Swaps in a nanobody against a Bacteroidales Bro-N domain-containing protein

The starting design is a 119-residue nanobody (VHH): EVQLVESGGGLVQPGGSLRLSCAASGFNFEYYFMSWVRQAPGKGLEWVATIGLAPGDTDYVDSVKGRFTISRDNAKKSLYLQMNSLRAEDTAVYYCAKDKNGPYEIEYRGQGTLVTVSS

Its target is a Bro-N domain-containing protein from Bacteroidales, possibly just one domain of it: MENRGYITITGLENKDEQPIVSVKIENGNVWMTKHELARLFGVFVQTIDANVRSIFKSRLLYDGDVTTTEKQDKSIVTYYNLEAIIFLSFRINTYCTKLFREWVLNSLCEHKRLQEKKPEVLVVFNPGSNRTTISYN

Modelled complex:
């Protein structure tokens, strides 16, 4: 599957660096495999599987709405969209899921500021920091 | 520099228990999978257990399932192995290891702590 976006967290290895969550949205979404999600959130793939099953069993999400499949060689690969990824990030408690949840919240707040169309407010997000830079056009 | 210091080994009778500890320093402990591996006398290195970033996210070699429990304390930068119902075949030097790029990719280990199970 091509043009599916990505989510990465960098800056985790150096104690002097602030972690950075980078998200590239393609065609309004991000599509990731369960193995990619296991790596992103720092858990075994079985933990991703268990949480996905629980989400669908509880009918919080429907697999037809948040998954797609692709045949690769002799296997079928399932991709989970951004909505499913966000749900997973709230069910799994690791430092990595916390960083991603913070990105989601700050992205929502930044989007609202830009939509208000008042003096233009530029918000600079740093995970683990509440510092904000404000500028006007 | 990465440092891993194992402790808690000793001589114990079959059926006994020991708790191993590993003090870690020199890296962001909370961001890495951590493992225990062991080397029995005259044998190669055997993977024993790995813990992910979530406390209950664990995996074990079949021979120790139900007897050993891996745990971690991120605030103390410490890794633990609770060993119960010890058997003679558990006799080995146990090493704490930092995984790299996901589970089972061992990068570092300390000097080890000797566990001897003798009847």
């Amino acid at each position: 599957m091509e043009n599916r976006g990505y989510i990465t967290i960098t800056g985790l290895e150096n104690k002097d660096e602030q972690p950075i969550v980078s998200v590239k949205i393609e065609n309004g979404n991000v599509w990731m495999t369960k193995h990619e999600l296991a790596r992103l959130f720092g858990v075994f793939v079985q933990t991703i599987d268990a949480n996905v099953r629980s989400i669908f069993k509880s009918r919080l999400l429907y697999d037809g709405d948040v998954t797609t499949t692709e045949k690769q060689d002799k296997s079928i690969v399932t991709y989970y969209n951004l909505e499913a990824i966000i749900f997973l990030s709230f069910r799994i408690n690791t430092y990595c899921t916390k960083l991603f949840r913070e990105w989601v919240l700050n992205s929502l707040c930044e989007h609202k500021r830009l939509q208000e169309k008042k003096p233009e407010v530029l918000v600079v997000f740093n995970p683990g920091s509440n510092r904000t830079t404000i500028s006007y056009n | 520099e990465v440092q891993l210091v194992e402790s808690g080994g000793g001589l114990v009778q079959p059926g006994g228990s020991l708790r191993l500890s590993c003090a870690a320093s020199g890296f962001n402990f909370e961001y890495y999978f951590m493992s225990w591996v062991r080397q029995a006398p005259g044998k190669g290195l055997e993977w024993v257990a790995t813990i992910g970033l979530a406390p209950g996210d664990t995996d074990y070699v079949d021979s120790v399932k139900g007897r050993f429990t891996i745990s971690r304390d991120n605030a103390k930068k410490s890794l633990y192995l609770q060993m119960n119902s010890l058997r003679a075949e558990d006799t080995a030097v146990y090493y704490c290891a930092k995984d790299k790029n996901g589970p089972y990719e061992i990068e570092y280990r300390g000097q080890g702590t000797l566990v001897t199970v003798s009847s």

Numbering runs sequentially along each chain, without an antibody scheme. All structures and effects on binding here are a prediction model's educated guesses, and none has been measured.

The nanobody sits mainly on target loops. Its Phe33, Thr50, Asp57, Asp59 and Pro103 gather around target Phe44, and Asp57 also hydrogen bonds to that residue's backbone and to target Thr47. Binder Leu53 makes a backbone-to-backbone hydrogen bond with target Gly42 and rests against target Thr94. In CDR1, Tyr31 lies against target Leu12 and Tyr95, hydrogen bonding to the latter, while binder Asn28 bonds to the Leu12 backbone and touches target Lys15. Each round starts from the best design so far, the template.

1. L53R, D57L and T58S go in together, and predicted affinity decreases. The variant has no reliable pose, so its contacts can't be read. Leucine cannot make the side-chain hydrogen bonds of binder Asp57, and arginine puts a charge where leucine lay against target Gly42 and Thr94. Either could hurt, but this round doesn't separate the swaps.

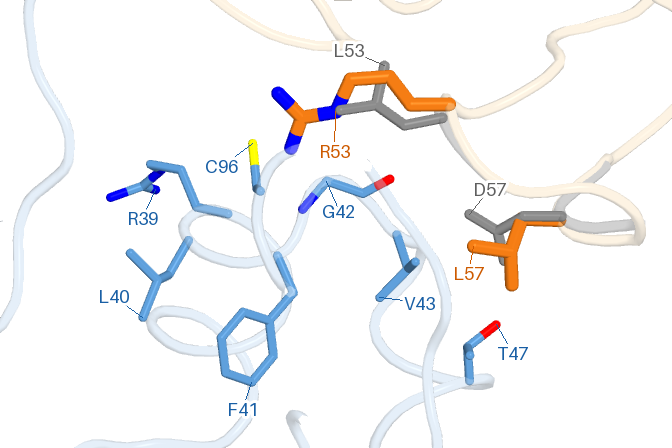
L53R and D57L overlaid on the earlier pose near target Gly42, Val43 and Thr47, with old side chains gray, new ones orange and target residues blue. Throughout, dashed lines are the polar contacts of just the one model drawn; the text counts only contacts that most of the models share.

2. With Y31R and L53M, predicted affinity increases, and both join the template. Binder Arg31 keeps the tyrosine's contacts, adds a hydrogen bond to the target Leu12 backbone and reaches target Pro19. Binder Met53 keeps the leucine's contacts and extends to target Cys96. Long, flexible side chains seem to reach more of this surface. Elsewhere, binder Tyr104 meets target Phe44, and binder Asn28 loses its hydrogen bond.

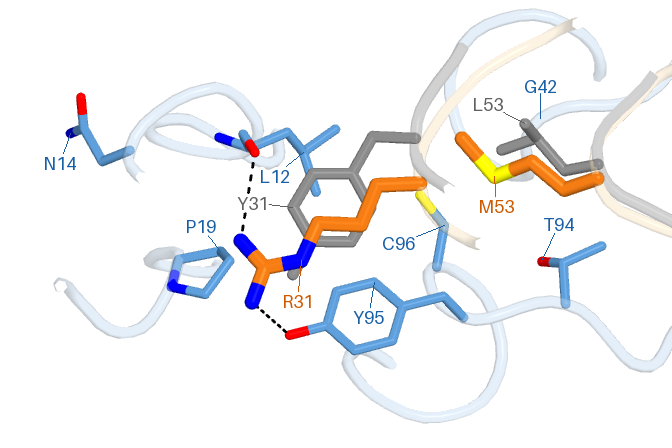
Y31R and L53M beside target Leu12, Pro19, Gly42, Tyr95 and Cys96.

3. A54L, G56N and Y104D bring a large decrease in predicted affinity. The model can't place this variant convincingly. Binder Tyr104 had touched target Phe44, while the binder's Ala54 only grazed the target and Gly56 had no lasting contact. Replacing a glycine can strain a loop, but no single swap can be blamed.

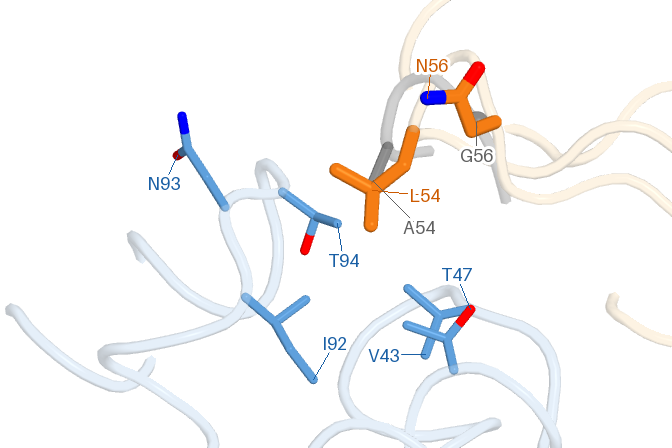
A54L and G56N near target Val43, Thr47, Asn93 and Thr94.

4. After G26W, Y32I and F33I, predicted affinity decreases sharply, and the pose becomes uncertain. Binder Gly26 and Tyr32 were marginal, whereas binder Phe33 covered target Gly42, Val43 and Phe44. Trading that broad ring for a smaller, branched side chain is a plausible cause, though it isn't isolated.

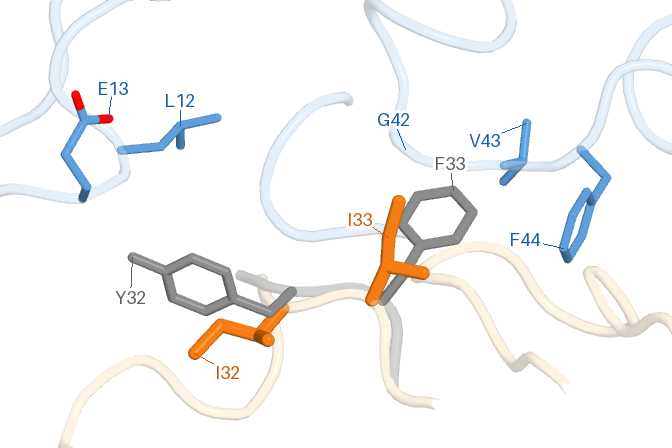
F33I and Y32I overlaid on the earlier pose, with target Leu12, Glu13 and Gly42 to Phe44.

5. D99L alone gives a large increase in predicted affinity and is carried forward. Neither side chain at this CDR3 position holds a contact with the target. Binder Met53 gains target Tyr95 and binder Tyr104 leaves target Phe44, which hardly explains so large an effect. Leucine may favor a better loop shape.

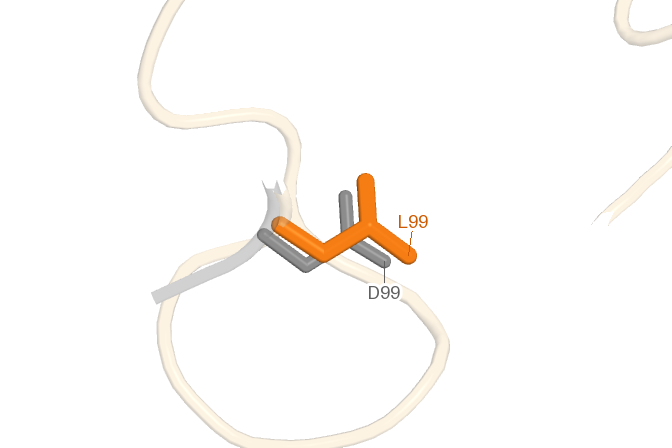
D99L, with no target residue close enough to draw.

6. R31Y restores the original residue, and predicted affinity decreases steeply. By now the template's Arg31 hydrogen bonds to the backbones of target Leu12 and Asn14. Tyrosine still touches target Leu12 and Tyr95, but loses both backbone bonds and the contact with target Pro19. Binder Glu30 and Met53 also come away from Tyr95. Arginine's several hydrogen bond donors probably suit this loop's carbonyls.

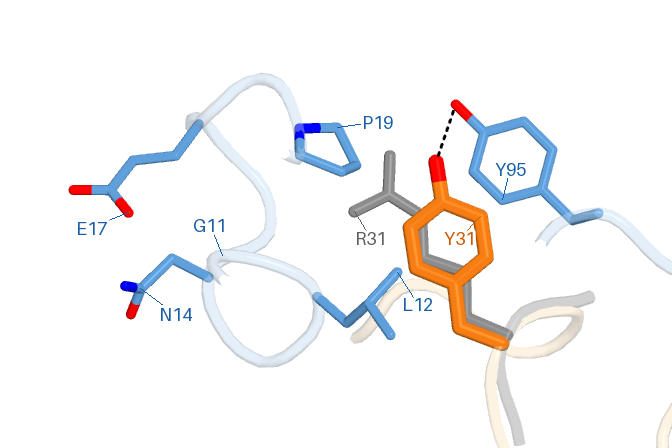
R31Y among target Leu12, Asn14, Pro19 and Tyr95.

7. With M53R, predicted affinity decreases greatly, leaving no trustworthy pose. Binder Met53 lay against target Gly42, Thr94, Tyr95 and Cys96. Arginine is also long and flexible, so its charged, bulkier tip is the likely problem, consistent with round 1.

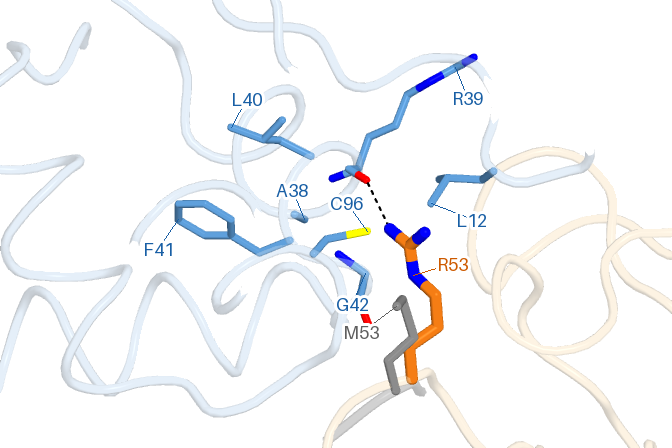
M53R near target Leu12, Ala38 to Gly42, and Cys96.

8. Combining E30I, Y32H and D57M causes a large decrease in predicted affinity. The new contacts can't be assigned. Binder Glu30 had rested on target Tyr95, and methionine can't reproduce the bonds from binder Asp57 to target Phe44 and Thr47. That loss is a reasonable suspect, though the other swaps may contribute.

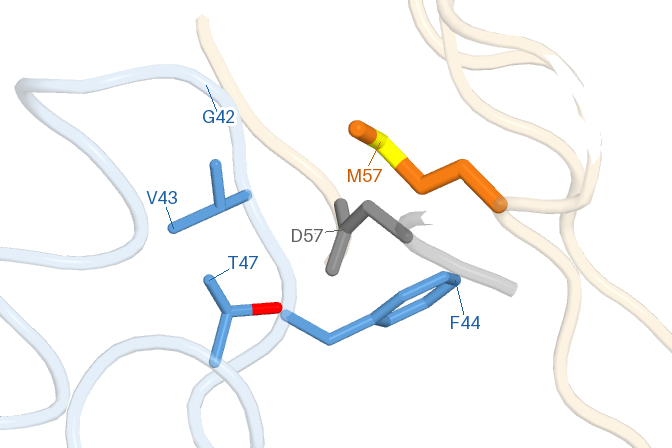
D57M beside target Gly42, Val43, Phe44 and Thr47.

9. For G52A, A54L and Y104D, predicted affinity increases, and all three enter the template. Binder Ala52 now presses on target Val43 and Phe44, and binder Leu54 on target Val43, Asn93 and Thr94, apparently filling gaps left by the smaller residues. Binder Asp104 only brushes target Arg39, and binder Met53 loses target Tyr95. Two of these swaps also appeared in round 3, so context matters: this variant keeps Gly56 and has Ala52 and Leu99.

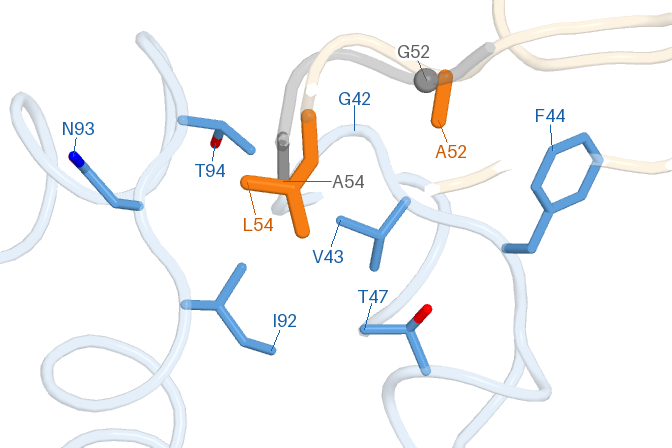
A54L and G52A with target Val43, Phe44, Asn93 and Thr94.

10. D57I on its own decreases predicted affinity sharply, and no dependable pose emerges. Binder Asp57 was hydrogen bonded to the target's Phe44 backbone and Thr47. Isoleucine offers no side-chain acceptor, so this spot appears to need a polar partner despite the aromatic ring next door.

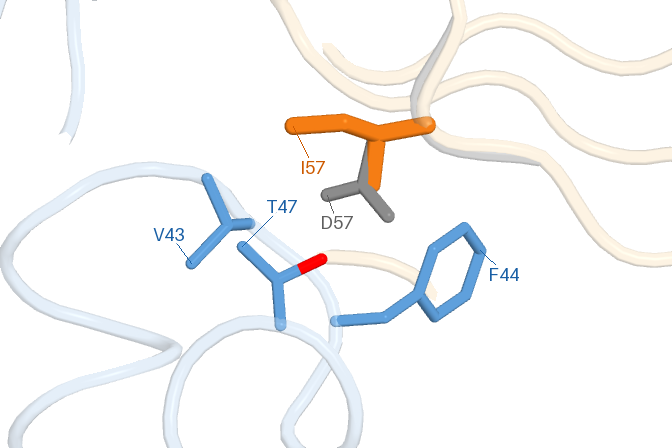
D57I overlaid on the earlier pose beside target Val43, Phe44 and Thr47.

11. Pairing G26E with D57L produces another large decrease in predicted affinity, with the placement unresolved. Binder Gly26 only skimmed target Lys15, so the likelier cause is again losing the hydrogen bonds of binder Asp57.

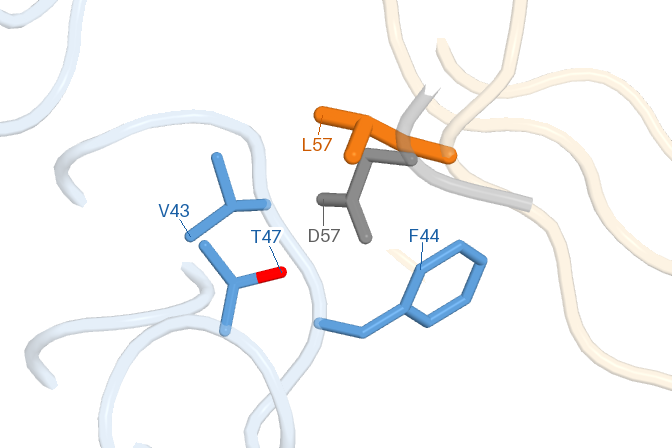
D57L next to target Val43, Phe44 and Thr47.

12. With D59Y, predicted affinity decreases heavily. Tyrosine touches target Phe44 as the aspartate did, and binder Leu54 loses target Asn93. The larger ring might shift CDR2, but the contacts don't account for the size of the drop.

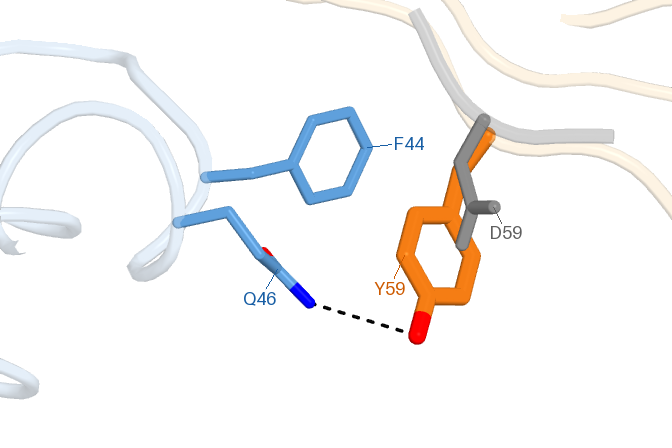
D59Y beside target Phe44 and Gln46.

13. R31P and F33M together decrease predicted affinity by a wide margin. Proline still touches target Leu12 and Tyr95 but makes none of arginine's hydrogen bonds. Methionine keeps target Val43 while losing Gly42 and Phe44, and binder Leu54 leaves target Asn93. New hydrogen bonds, from binder Asn28 to target Tyr95 and binder Tyr32 to the target Glu13 backbone, evidently don't compensate.

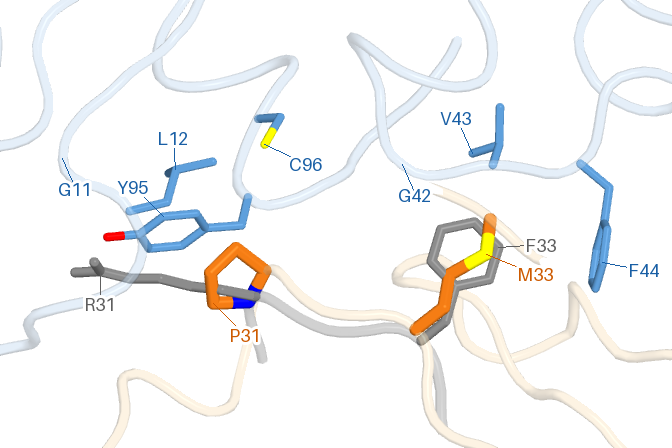
R31P and F33M with target Leu12, Gly42 to Phe44, and Tyr95.

14. G26E and N28Q leave predicted affinity about unchanged, and the template stays. Before and after, both positions only graze the target loop around Lys15. Tolerance of G26E here supports D57L as the cause in round 11.

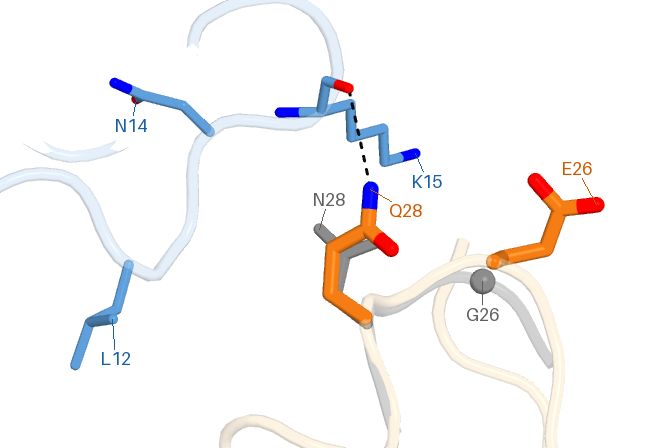
N28Q and G26E near target Leu12, Asn14 and Lys15.

15. Following A52I and D59F, predicted affinity decreases steeply, without a credible pose. Both original side chains touched target Phe44, and both replacements are bulkier. Crowding would fit this round and round 12, though the swaps aren't separated.

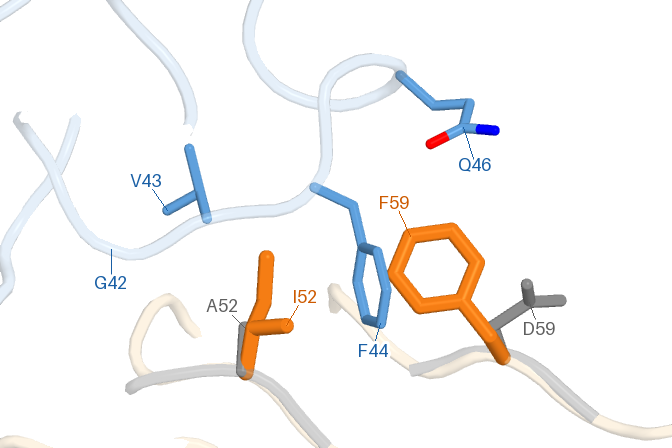
A52I and D59F overlaid on the earlier pose, with target Val43, Phe44 and Gln46.

16. R31Y and A52G, both reversions, give a large decrease in predicted affinity. The pose is too uncertain to read. R31Y was costly alone in round 6, so the price of removing the alanine's methyl from target Val43 and Phe44 remains unknown.

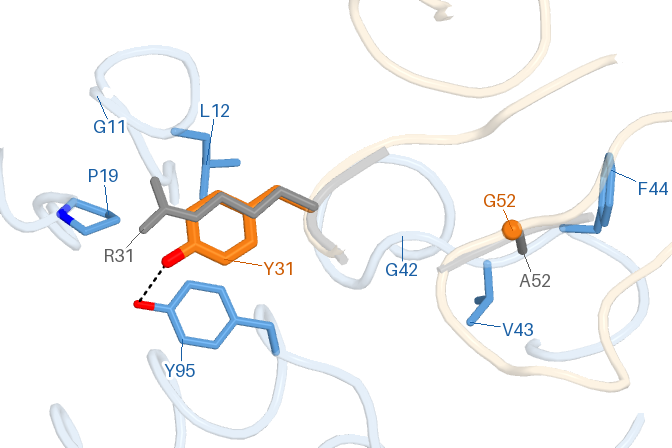
R31Y and A52G with target Leu12, Pro19, Val43, Phe44 and Tyr95.

The best design overall is the round 9 template, carrying Y31R, G52A, L53M, A54L, D99L and Y104D: EVQLVESGGGLVQPGGSLRLSCAASGFNFERYFMSWVRQAPGKGLEWVATIAMLPGDTDYVDSVKGRFTISRDNAKKSLYLQMNSLRAEDTAVYYCAKLKNGPDEIEYRGQGTLVTVSS

Its predicted affinity is far above the starting design's, and its interface is modelled with confidence.

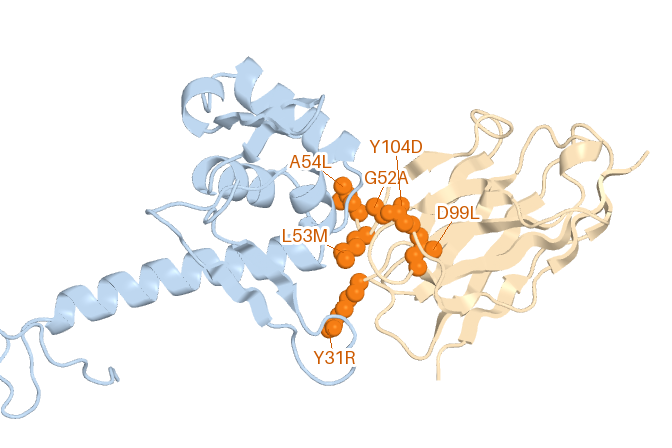
The final complex, with the target pale blue, the binder pale orange and side chains that differ from the start as orange spheres.

So what does this target want? The predictions favor two polar anchors on the binder: Arg31 for the target's Leu12 and Asn14 backbones and Tyr95, and Asp57 for the target's Phe44 backbone and Thr47. Between them they favor uncharged packing, with binder Phe33 and a small Ala52 against target Val43 and Phe44, binder Met53 reaching target Cys96, and binder Leu54 against target Asn93 and Thr94. The evidence for binder positions 33, 52 and 54 comes only from combined swaps. Binder Thr50, Asp59 and Pro103 complete the seat for target Phe44, and binder Leu99 is strongly favored without steady contact. The predictions argue against hydrophobic replacements at binder position 57, arginine at 53, tyrosine or proline at 31, aromatic rings at 59 and, less certainly, a bulky residue at 52.